# Antibody mutations against a RelE/ParE family toxin

The surface covered by this antibody Fv spanned helices, strands and loops of its target, a type II toxin-antitoxin system RelE/ParE family toxin from Bacillota. Aliphatic and aromatic side chains lay there alongside charged glutamates and arginines.

Target sequence: MTALKMMDNVEKAIMGLAVMPQKCPLVTDERLAMMGYRKLFVKNYIVFFTINEKSKVVDIERILYARRDWRHII

Starting antibody: VH: EVQLVESGAEVKKPGSSVKVSCKASGGFFSHIPISWVRQAPGQGLEWMGRIAGYSRIARYAQKFQGRVTITADESTSTAYMELSSLRSEDTAVYYCAREPLVGYIIGFDYWGQGTTVTVSS VL: QSALTQPASVSGSLGQSVTISCTGTSSDVGFDNLFSWYQQHPGKAPNLMIYDTNRPSGVSNRFSGSKSGNTASLTISGLQAEDEADYYCSSDGLIGTVVFGGGTKLTVL

Computed backbone of the complex, before any changes:
């Protein structure tokens, strides 16, 4: 899969966060979870984000390539 | 071939600001995170901050919080780092560096050539 | 995390192997122990040698990375004169910040 096609998949998934972003689980790190960081898996990528409840904005913190299924670790 | 080309050397007075540019070519700039890393003469590497690839929200090392601003201009494929309230200890080489999009978990796989900023009276 | 600990210098003779260590703490790394290694020759930008424990395409197989707990190691086998350089580890807190070690000067005798 080309980089352009993979980024398109990630972009579409991010746009879907406009609907009930709270459904995405918090990260397992307790400090980051207390800060509200959540995770979204898209193919081989992990999207880390927070929700600003006052502004109703999803803040994308980072998108990382994930070599393994980190769903059980992260 | 991906290249990151930085702006030229700068000589600045204490209290002023500097803005360094980093132009990407030979690859995609869109959705690519850019970090800034500096190195004082004879010293080690020091990460200053990163602008996210998608949201273009910047995050800074605590040491530079309040003095550094990292931005990107998609239309020119250029990232910028502005450091204000310059002091003599800000004399350093400033690098931009790209995070990988595919295949790597972490790391800076491409670096600019470095911009020397000299802060002197 | 403000500190990754590396030795200030290491040395080895042509053809020997050397190992450079890099130790951090788990509290500063989001998924713990995601380290990378960079080689820097004088006057040049750093070059990525190892990401986590893997070698980028184009990097000599004389370079290998490993990790155990909060310690990453870079091993260079079959030392050559051009390996004389500064080596930096870094850790990436997957959310937040990147930290570099203080650097290790490798001298080839």
């Amino acid at each position: 899969m080309t980089a352009l096609k993979m980024m398109d998949n990630v972009e579409k998934a991010i746009m879907g966060l406009a609907v009930m972003p709270q459904k995405c689980p918090l990260v397992t790190d307790e400090r980051l979870a207390m800060m509200g960081y959540r995770k979204l898996f898209v193919k081989n990528y992990i999207v880390f984000f927070t929700i600003n409840e006052k502004s109703k904005v999803v803040d994308i913190e980072r998108i990382l390539y994930a070599r393994r299924d980190w769903r059980h670790i992260i | 071939e991906v290249q990151l080309v930085e702006s030229g050397a700068e000589v600045k007075k204490p209290g002023s600001s500097v803005k360094v540019s980093c132009k990407a070519s030979g690859g995609f700039f869109s959705h690519i995170p850019i970090s800034w890393v500096r190195q004082a003469p004879g010293q080690g590497l020091e990460w200053m901050g990163r602008i996210a690839g998608y949201s273009r929200i910047a995050r800074y090392a605590q040491k530079f919080q309040g003095r550094v601003t990292i931005t990107a201009d998609e239309s020119t494929s250029t990232a910028y780092m502005e450091l204000s309230s310059l002091r003599s200890e800000d004399t350093a080489v400033y690098y931009c560096a790209r995070e990988p999009l595919v295949g790597y978990i972490i790391g800076f796989d491409y670096w600019g050539q470095g911009t020397t900023v000299t802060v002197s009276s | 995390q403000s500190a990754l600990t590396q030795p200030a210098s290491v040395s080895g003779s042509l053809g020997q192997s050397v190992t450079i260590s890099c130790t951090g703490t788990s509290s500063d790394v989001g998924f713990d122990n995601l380290f990378s290694w960079y080689q820097q020759h004088p006057g040049k930008a750093p070059n990525l040698m190892i990401y986590d424990t893997n070698r980028p395409s184009g990097v000599s197989n004389r370079f290998s990375g490993s990790k155990s707990g909060n310690t990453a190691s870079l091993t260079i086998s079959g030392l050559q004169a051009e390996d004389e350089a500064d080596y930096y580890c870094s850790s990436d807190g997957l959310i937040g910040t990147v930290v570099f070690g203080g650097g290790t000067k490798l001298t080839v005798l």

All structures and effects on binding were computed, not measured. Residues are numbered sequentially along each chain, without an antibody numbering scheme. Each variant was compared with the parent sequence, meaning the best design up to that point, and its mutations were carried forward only if predicted binding improved.

## Heavy-chain Tyr54Phe / light-chain Leu94Gly

Heavy-chain Tyr54, in CDR-H2, rested against target Glu11, Ile14 and Ile63. Light-chain Leu94, in CDR-L3, lay against target Phe48, Leu64 and Trp70, and its backbone hydrogen-bonded to target Arg62.

Predicted binding with Tyr54Phe/Leu94Gly worsened. The variant could not be placed reliably on the target. Deleting the leucine side chain probably sacrificed hydrophobic contact, although the lost tyrosine hydroxyl may also have mattered.

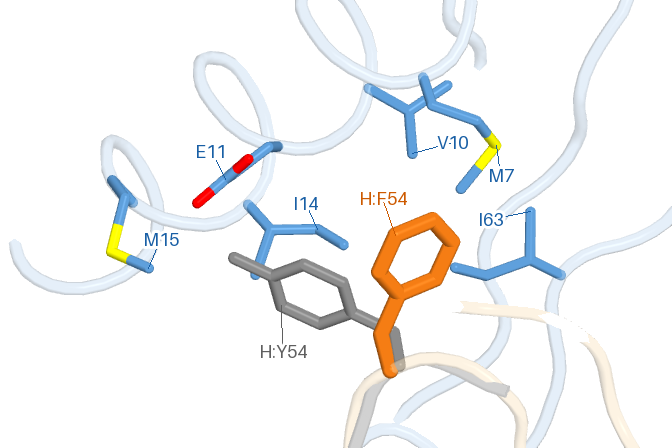
Heavy-chain Tyr54Phe is laid onto the parent's pose near target Glu11, Ile14 and Ile63, with the old side chain gray, the new one orange and target residues blue. Dashes in these pictures mark polar contacts in a single prediction; the text follows the consensus of the predictions, so the two can differ.

## Heavy-chain Tyr54Leu / light-chain Leu94Phe

Here the heavy chain gave up its ring beside target Ile14 and Ile63, while the light chain acquired one where leucine had met target Phe48 and Trp70.

Introduced into this binder, the pair was a setback for modelled binding. The new contacts were uncertain. Both replacements were hydrophobic, which suggested that shape or hydrogen bonding also counted at one site or both.

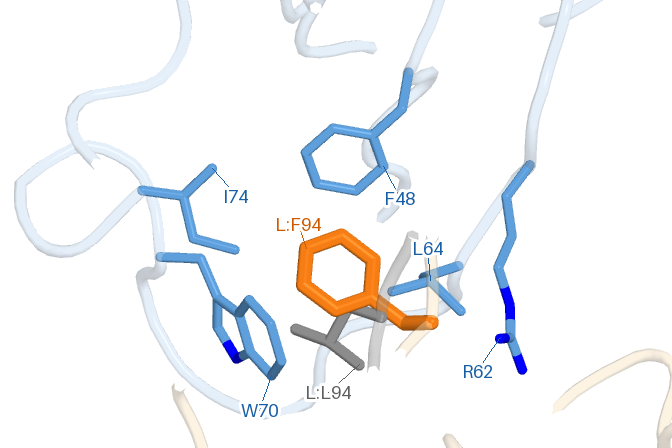
Light-chain Leu94Phe is shown with target Phe48, Leu64 and Trp70.

## Heavy-chain Gly103Leu / light-chain Leu94Gly

Heavy-chain Gly103, in CDR-H3, only grazed target Tyr65. It received a side chain as light-chain Leu94 lost the one that had reached target Phe48, Leu64 and Trp70.

With the binder carrying both mutations, its affinity was expected to fall. No dependable structure emerged. An emptied hydrophobic site was one plausible cause, and crowding or reduced flexibility in CDR-H3 was another.

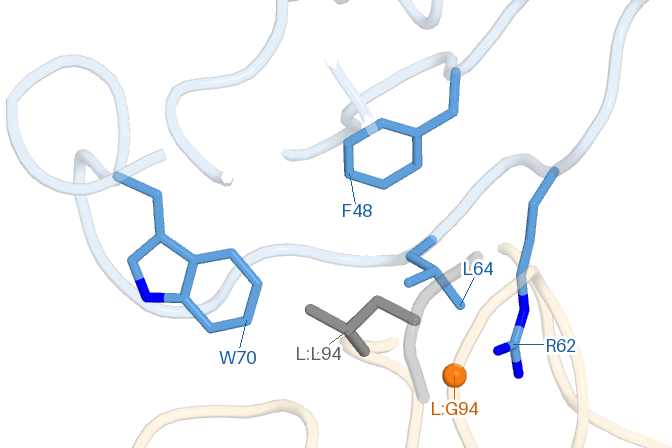
Light-chain Leu94Gly is laid onto the parent's pose among target Phe48, Arg62, Leu64 and Trp70.

## Light-chain Leu94Thr/Ile95Trp

These CDR-L3 neighbours both touched target Phe48, and light-chain Ile95 also reached target Leu32, Tyr37 and Glu61.

Computed binding with Leu94Thr/Ile95Trp weakened. The geometry remained unresolved, but a small polar threonine followed by a bulky tryptophan may have fitted this largely nonpolar patch less well than the medium-sized aliphatic pair.

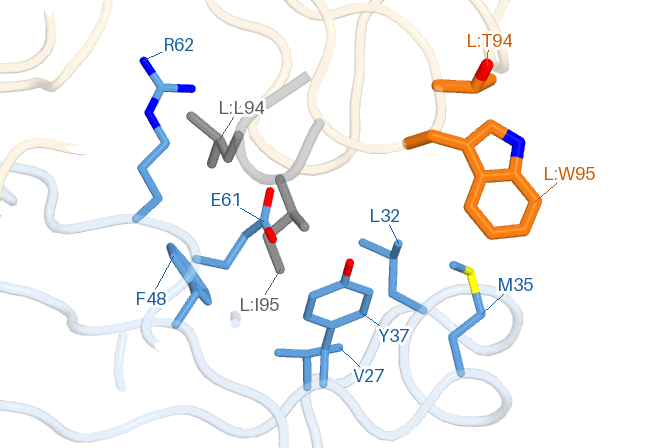
Light-chain Leu94Thr/Ile95Trp is laid onto the parent's pose near target Leu32, Tyr37 and Phe48.

## Heavy-chain Tyr104Phe/Ile105Gly

In CDR-H3, heavy-chain Tyr104 brushed target Tyr65, while heavy-chain Ile105 leaned on target Arg67 and Trp70.

Introduced together, these mutations were roughly neutral for predicted binding, and the parent sequence stayed. There was no trustworthy pose to inspect. Either the hydroxyl and the isoleucine side chain contributed little, or their removal had offsetting effects.

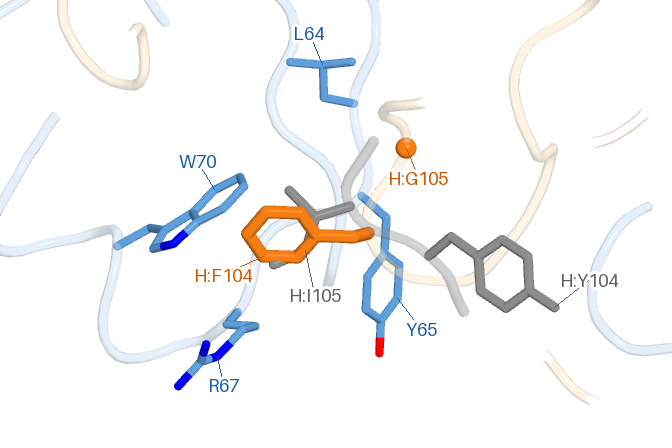
Heavy-chain Tyr104Phe/Ile105Gly appears with target Tyr65, Arg67 and Trp70.

## Heavy-chain Gly103Asn / light-chain Leu94Phe

A polar amide was added at heavy-chain Gly103, on the fringe of target Tyr65. Phenylalanine replaced light-chain Leu94 beside target Phe48, Leu64 and Trp70.

With this pair in place, affinity was predicted to drop. The contacts could not be established. Phenylalanine may have been too bulky for the leucine's site, or the heavy-chain loop may have needed backbone angles that glycine adopts most easily.

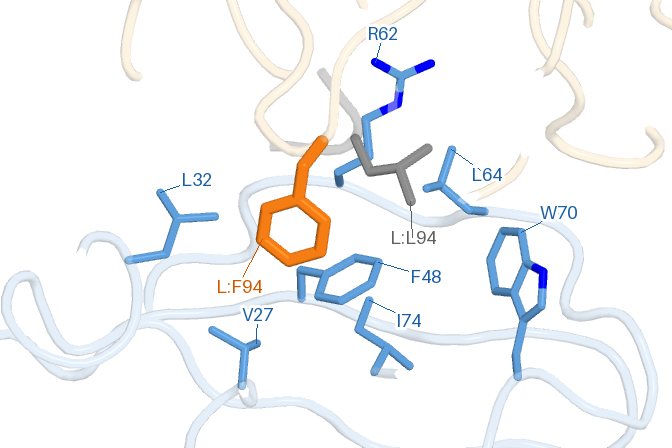
Light-chain Leu94Phe is drawn among target Val27, Leu32, Phe48 and Trp70.

## Heavy-chain Tyr54Leu/Ile105Arg

Heavy-chain Tyr54 had covered target Glu11, Ile14 and Ile63, and heavy-chain Ile105 had adjoined target Arg67 and Trp70.

Modelled binding with Tyr54Leu/Ile105Arg declined. No clear arrangement was obtained. Repulsion between the new arginine and target Arg67 was a reasonable suspicion, but it could not be separated from the loss of the tyrosine.

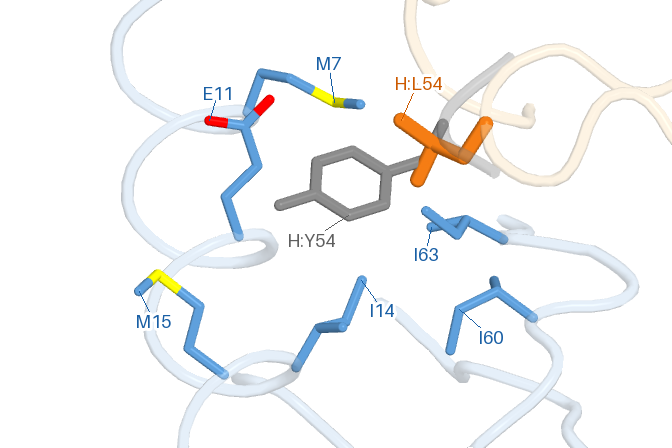
Heavy-chain Tyr54Leu is shown near target Glu11, Ile14, Ile60 and Ile63.

## Heavy-chain Tyr54Phe/Glu99Met

Heavy-chain Glu99, in CDR-H3, formed a salt bridge with target Arg62. This variant removed that charge along with the hydroxyl of heavy-chain Tyr54, the neighbour of target Glu11 and Ile14.

In this binder, the combination set predicted binding back. Its pose was uncertain, but methionine cannot form a salt bridge, so the missing charge pair was a likely contributor.

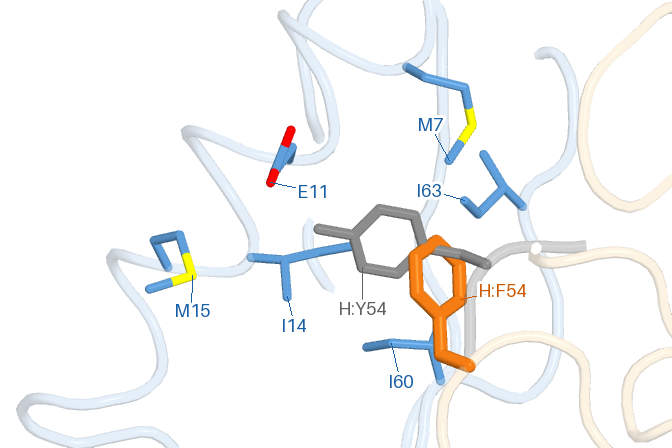
Heavy-chain Tyr54Phe appears with target Met7, Glu11, Ile14 and Ile63.

## Heavy-chain Arg59Lys/Gly103Leu

Heavy-chain Arg59, in CDR-H2, lay along target Glu61, formed a salt bridge with it and hydrogen-bonded to target Tyr37. Heavy-chain Gly103 scarcely reached target Tyr65.

For a binder carrying Arg59Lys/Gly103Leu, computed affinity fell. The model gave no firm contacts. Lysine keeps the charge but lacks arginine's flat guanidinium group, so it may not have engaged both partners. The leucine could equally have disturbed CDR-H3.

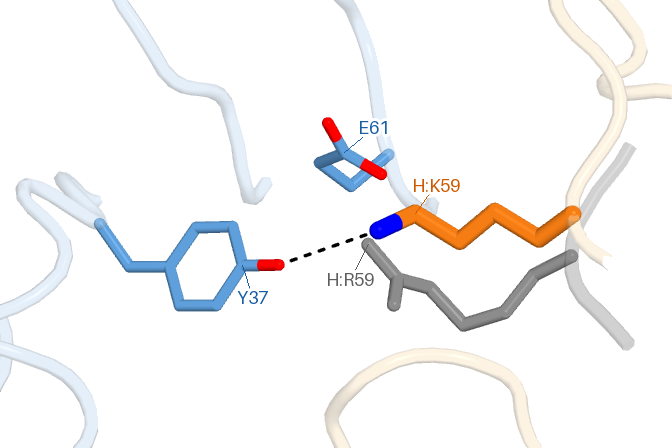
Heavy-chain Arg59Lys is drawn with target Tyr37 and Glu61.

## Heavy-chain Tyr54Asp / light-chain Leu94Phe

Aspartate replaced the heavy-chain ring that had met target Glu11, Ile14 and Ile63. Phenylalanine again replaced the light-chain leucine beside target Phe48 and Trp70.

Binding with Tyr54Asp/Leu94Phe was predicted to worsen. Without a reliable structure, the explanation stayed tentative: a carboxylate would be poorly suited to a glutamate and nonpolar neighbours, and the phenylalanine may have crowded its own site.

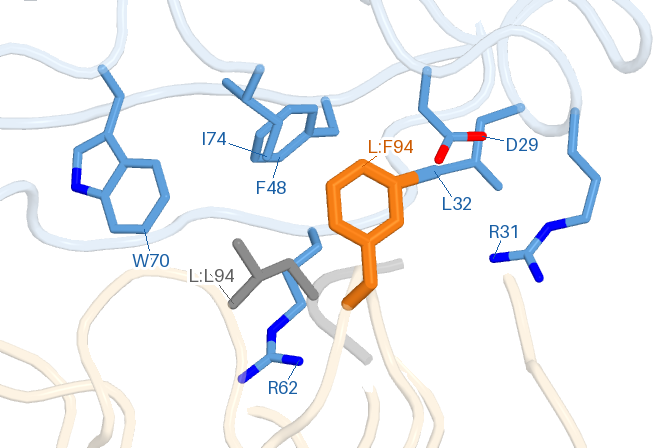
Light-chain Leu94Phe is shown with target Arg31, Leu32, Phe48 and Trp70.

## Heavy-chain Ser55Tyr / light-chain Asn54Asp

Heavy-chain Ser55, in CDR-H2, sat against target Ile60 and hydrogen-bonded to its backbone. Light-chain Asn54, in CDR-L2, had no consistent contact with the target.

Brought into the parent sequence, these mutations were a loss for modelled binding. The variant's placement was unclear. Tyrosine probably could not reproduce serine's close approach to the target strand, though an indirect effect of the new light-chain charge remained possible.

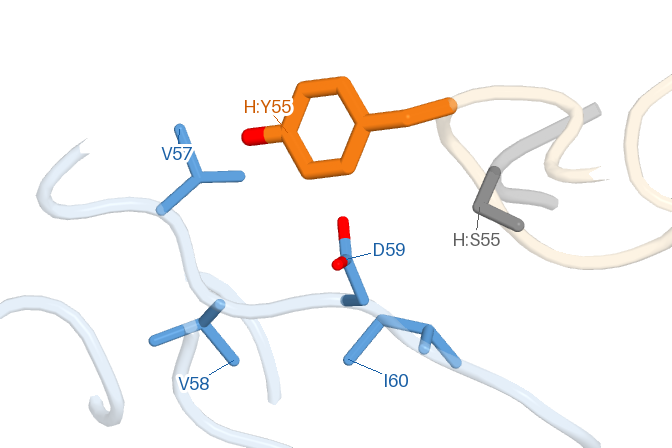
Heavy-chain Ser55Tyr appears beside target Val57, Val58, Asp59 and Ile60.

## Heavy-chain His31Ile/Tyr54Asn

Heavy-chain His31, in CDR-H1, touched target Met7, near the place where heavy-chain Tyr54 met target Glu11, Ile14 and Ile63.

With the binder carrying His31Ile/Tyr54Asn, affinity was expected to hold about steady, so neither mutation was kept. The isoleucine contacted target Met7, Val10, Glu11 and Ile63, and the asparagine hydrogen-bonded to the backbone of target Val58. Heavy-chain Ser30 gained a hydrogen bond to target Glu11, and heavy-chain Ile32 reached target Met7.

Meanwhile, heavy-chain Ser55 lost its hold on target Ile60, and heavy-chain Ile105 parted from target Arg67. Gains and losses apparently balanced, suggesting that the tyrosine was replaceable when a neighbouring loop covered part of its ground.

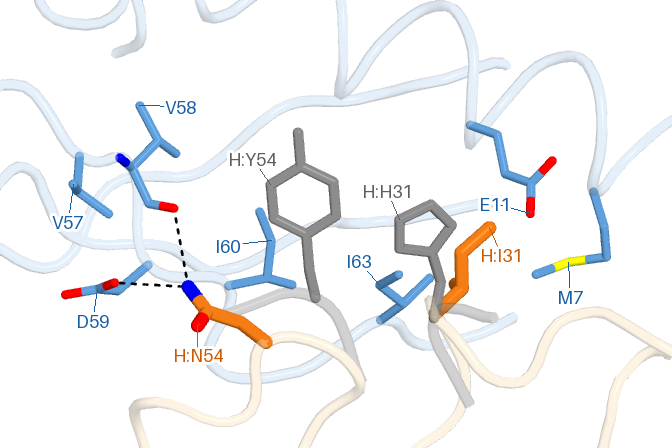
Heavy-chain His31Ile/Tyr54Asn is shown near target Met7, Glu11, Val58 and Ile63, with the parent laid onto the new pose.

## Heavy-chain His31Phe/Tyr104Ile

Phenylalanine replaced the heavy-chain histidine on target Met7, and isoleucine replaced the heavy-chain tyrosine that skimmed target Tyr65.

Predicted binding with His31Phe/Tyr104Ile improved, and this variant became the parent sequence. Each new residue kept its predecessor's contact, while heavy-chain Arg59 and light-chain Ile95 no longer pressed against target Glu61. These contacts did not explain the gain. A less polar ring may have suited the methionine, but neither mutation was tested alone.

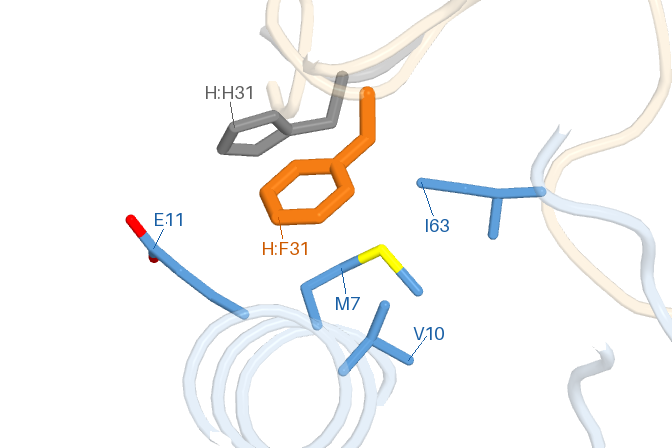
Heavy-chain His31Phe is drawn with target Met7, Val10, Glu11 and Ile63.

## Heavy-chain Ile105Gly / light-chain Asp28Pro

Heavy-chain Ile105 still rested on target Arg67 and Trp70. Light-chain Asp28, in CDR-L1, made only glancing contact with target Arg31.

Introduced into this binder, the pair was an improvement for computed binding, and both mutations joined the parent sequence. The proline's backbone accepted a hydrogen bond from target Arg31. The glycine lightly touched target Arg62, Leu64, Tyr65 and Trp70, and heavy-chain Phe31 now reached target Ile63.

Proline may have steadied its loop while glycine let CDR-H3 settle closer. Because Ile105Gly had been neutral alongside heavy-chain Tyr104Phe, the gain could not be assigned to glycine alone.

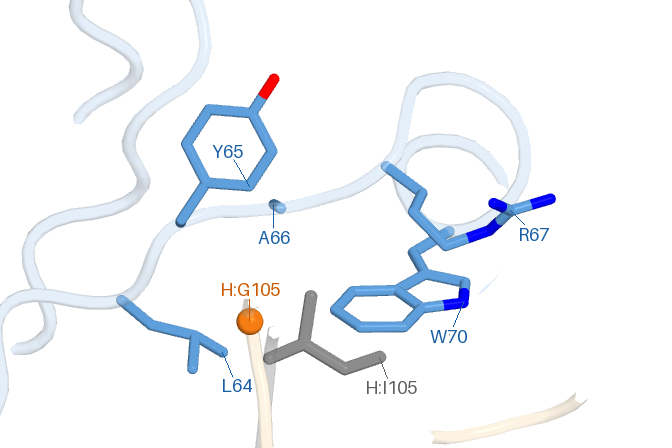
Heavy-chain Ile105Gly appears with target Leu64, Tyr65, Arg67 and Trp70.

## Heavy-chain Ile104Tyr / light-chain Gly93Asp

Heavy-chain Ile104, only just touching target Tyr65, reverted to tyrosine. Aspartate replaced light-chain Gly93 in CDR-L3, which had no persistent target contact in this parent sequence.

With both mutations, predicted affinity rose greatly, and both were kept. The aspartate formed a salt bridge with target Arg31, and its backbone hydrogen-bonded to target Arg62. The tyrosine lay against target Arg67. Heavy-chain Arg50 gained a hydrogen bond to the backbone of target Glu61, light-chain Leu34 reached target Ile73, and light-chain Ile95 left target Phe48.

The new charge pair and the aromatic ring beside an arginine could both have helped, in unknown proportions.

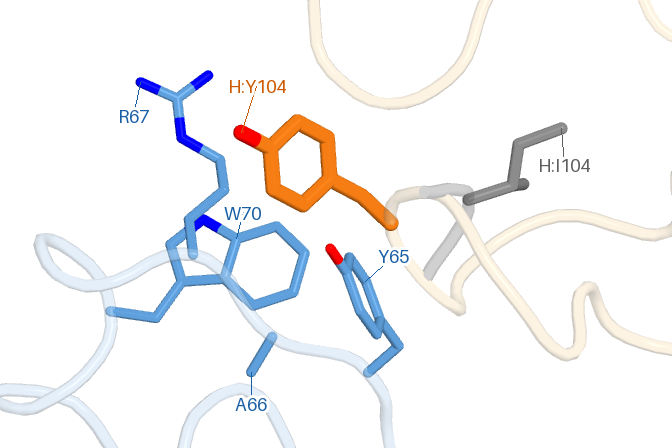
Heavy-chain Ile104Tyr is shown with target Tyr65, Ala66, Arg67 and Trp70.

## Heavy-chain His31Phe/Ile105Gly with light-chain Asp28Pro/Gly93Asp

These net mutations defined the best design overall, whose predicted binding was far better than that of the starting antibody.

Final antibody: VH: EVQLVESGAEVKKPGSSVKVSCKASGGFFSFIPISWVRQAPGQGLEWMGRIAGYSRIARYAQKFQGRVTITADESTSTAYMELSSLRSEDTAVYYCAREPLVGYGIGFDYWGQGTTVTVSS VL: QSALTQPASVSGSLGQSVTISCTGTSSPVGFDNLFSWYQQHPGKAPNLMIYDTNRPSGVSNRFSGSKSGNTASLTISGLQAEDEADYYCSSDDLIGTVVFGGGTKLTVL

In its confidently modelled complex, the backbone of heavy-chain Gly105 hydrogen-bonded to target Arg62 and to the backbone of target Tyr65, while heavy-chain Ile106 contacted target Trp70. Light-chain Leu94 now lay among target Val27, Leu32, Phe48 and Ile74.

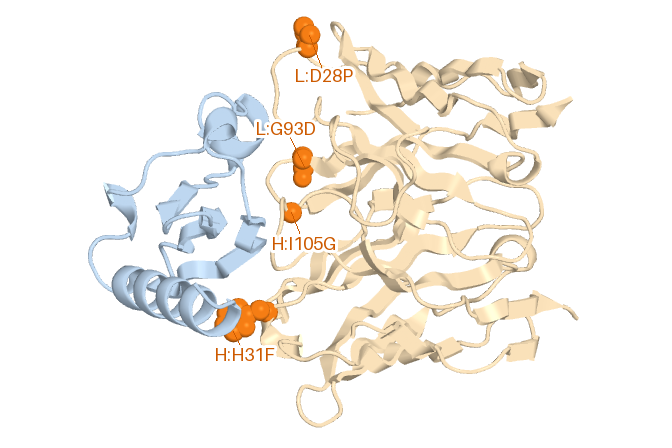
The whole final complex is shown with the target pale blue, the binder pale orange and side chains that differ from the start as orange spheres.

## What this target wanted from a binder

The predictions favored hydrophobic side chains of suitable size on both chains. Heavy-chain Phe31 and Tyr54 covered the target patch around Met7, Ile14 and Ile63. Light-chain Phe31, Leu34, Leu94 and Ile95 covered the target region around Leu32, Phe48, Trp70 and Ile74.

They also favored complementary charges: heavy-chain Glu99 and light-chain Asp92 against target Arg62, light-chain Asp93 against target Arg31, and heavy-chain Arg59 against target Glu61. Small residues, heavy-chain Ser55 and Gly105, suited close approaches to the target backbone. The preferred design also had heavy-chain Tyr104 on target Arg67 and proline at light-chain position 28.

Since mutations came in pairs, warnings about single positions remained inferences. The predictions argued most consistently against replacing light-chain Leu94 with glycine, threonine or phenylalanine. In the heavy chain, they also discouraged enlarging Ser55 or Gly103, neutralizing Glu99, exchanging Arg59 for lysine, putting arginine at position 105, and giving up Tyr54 without compensating contacts nearby.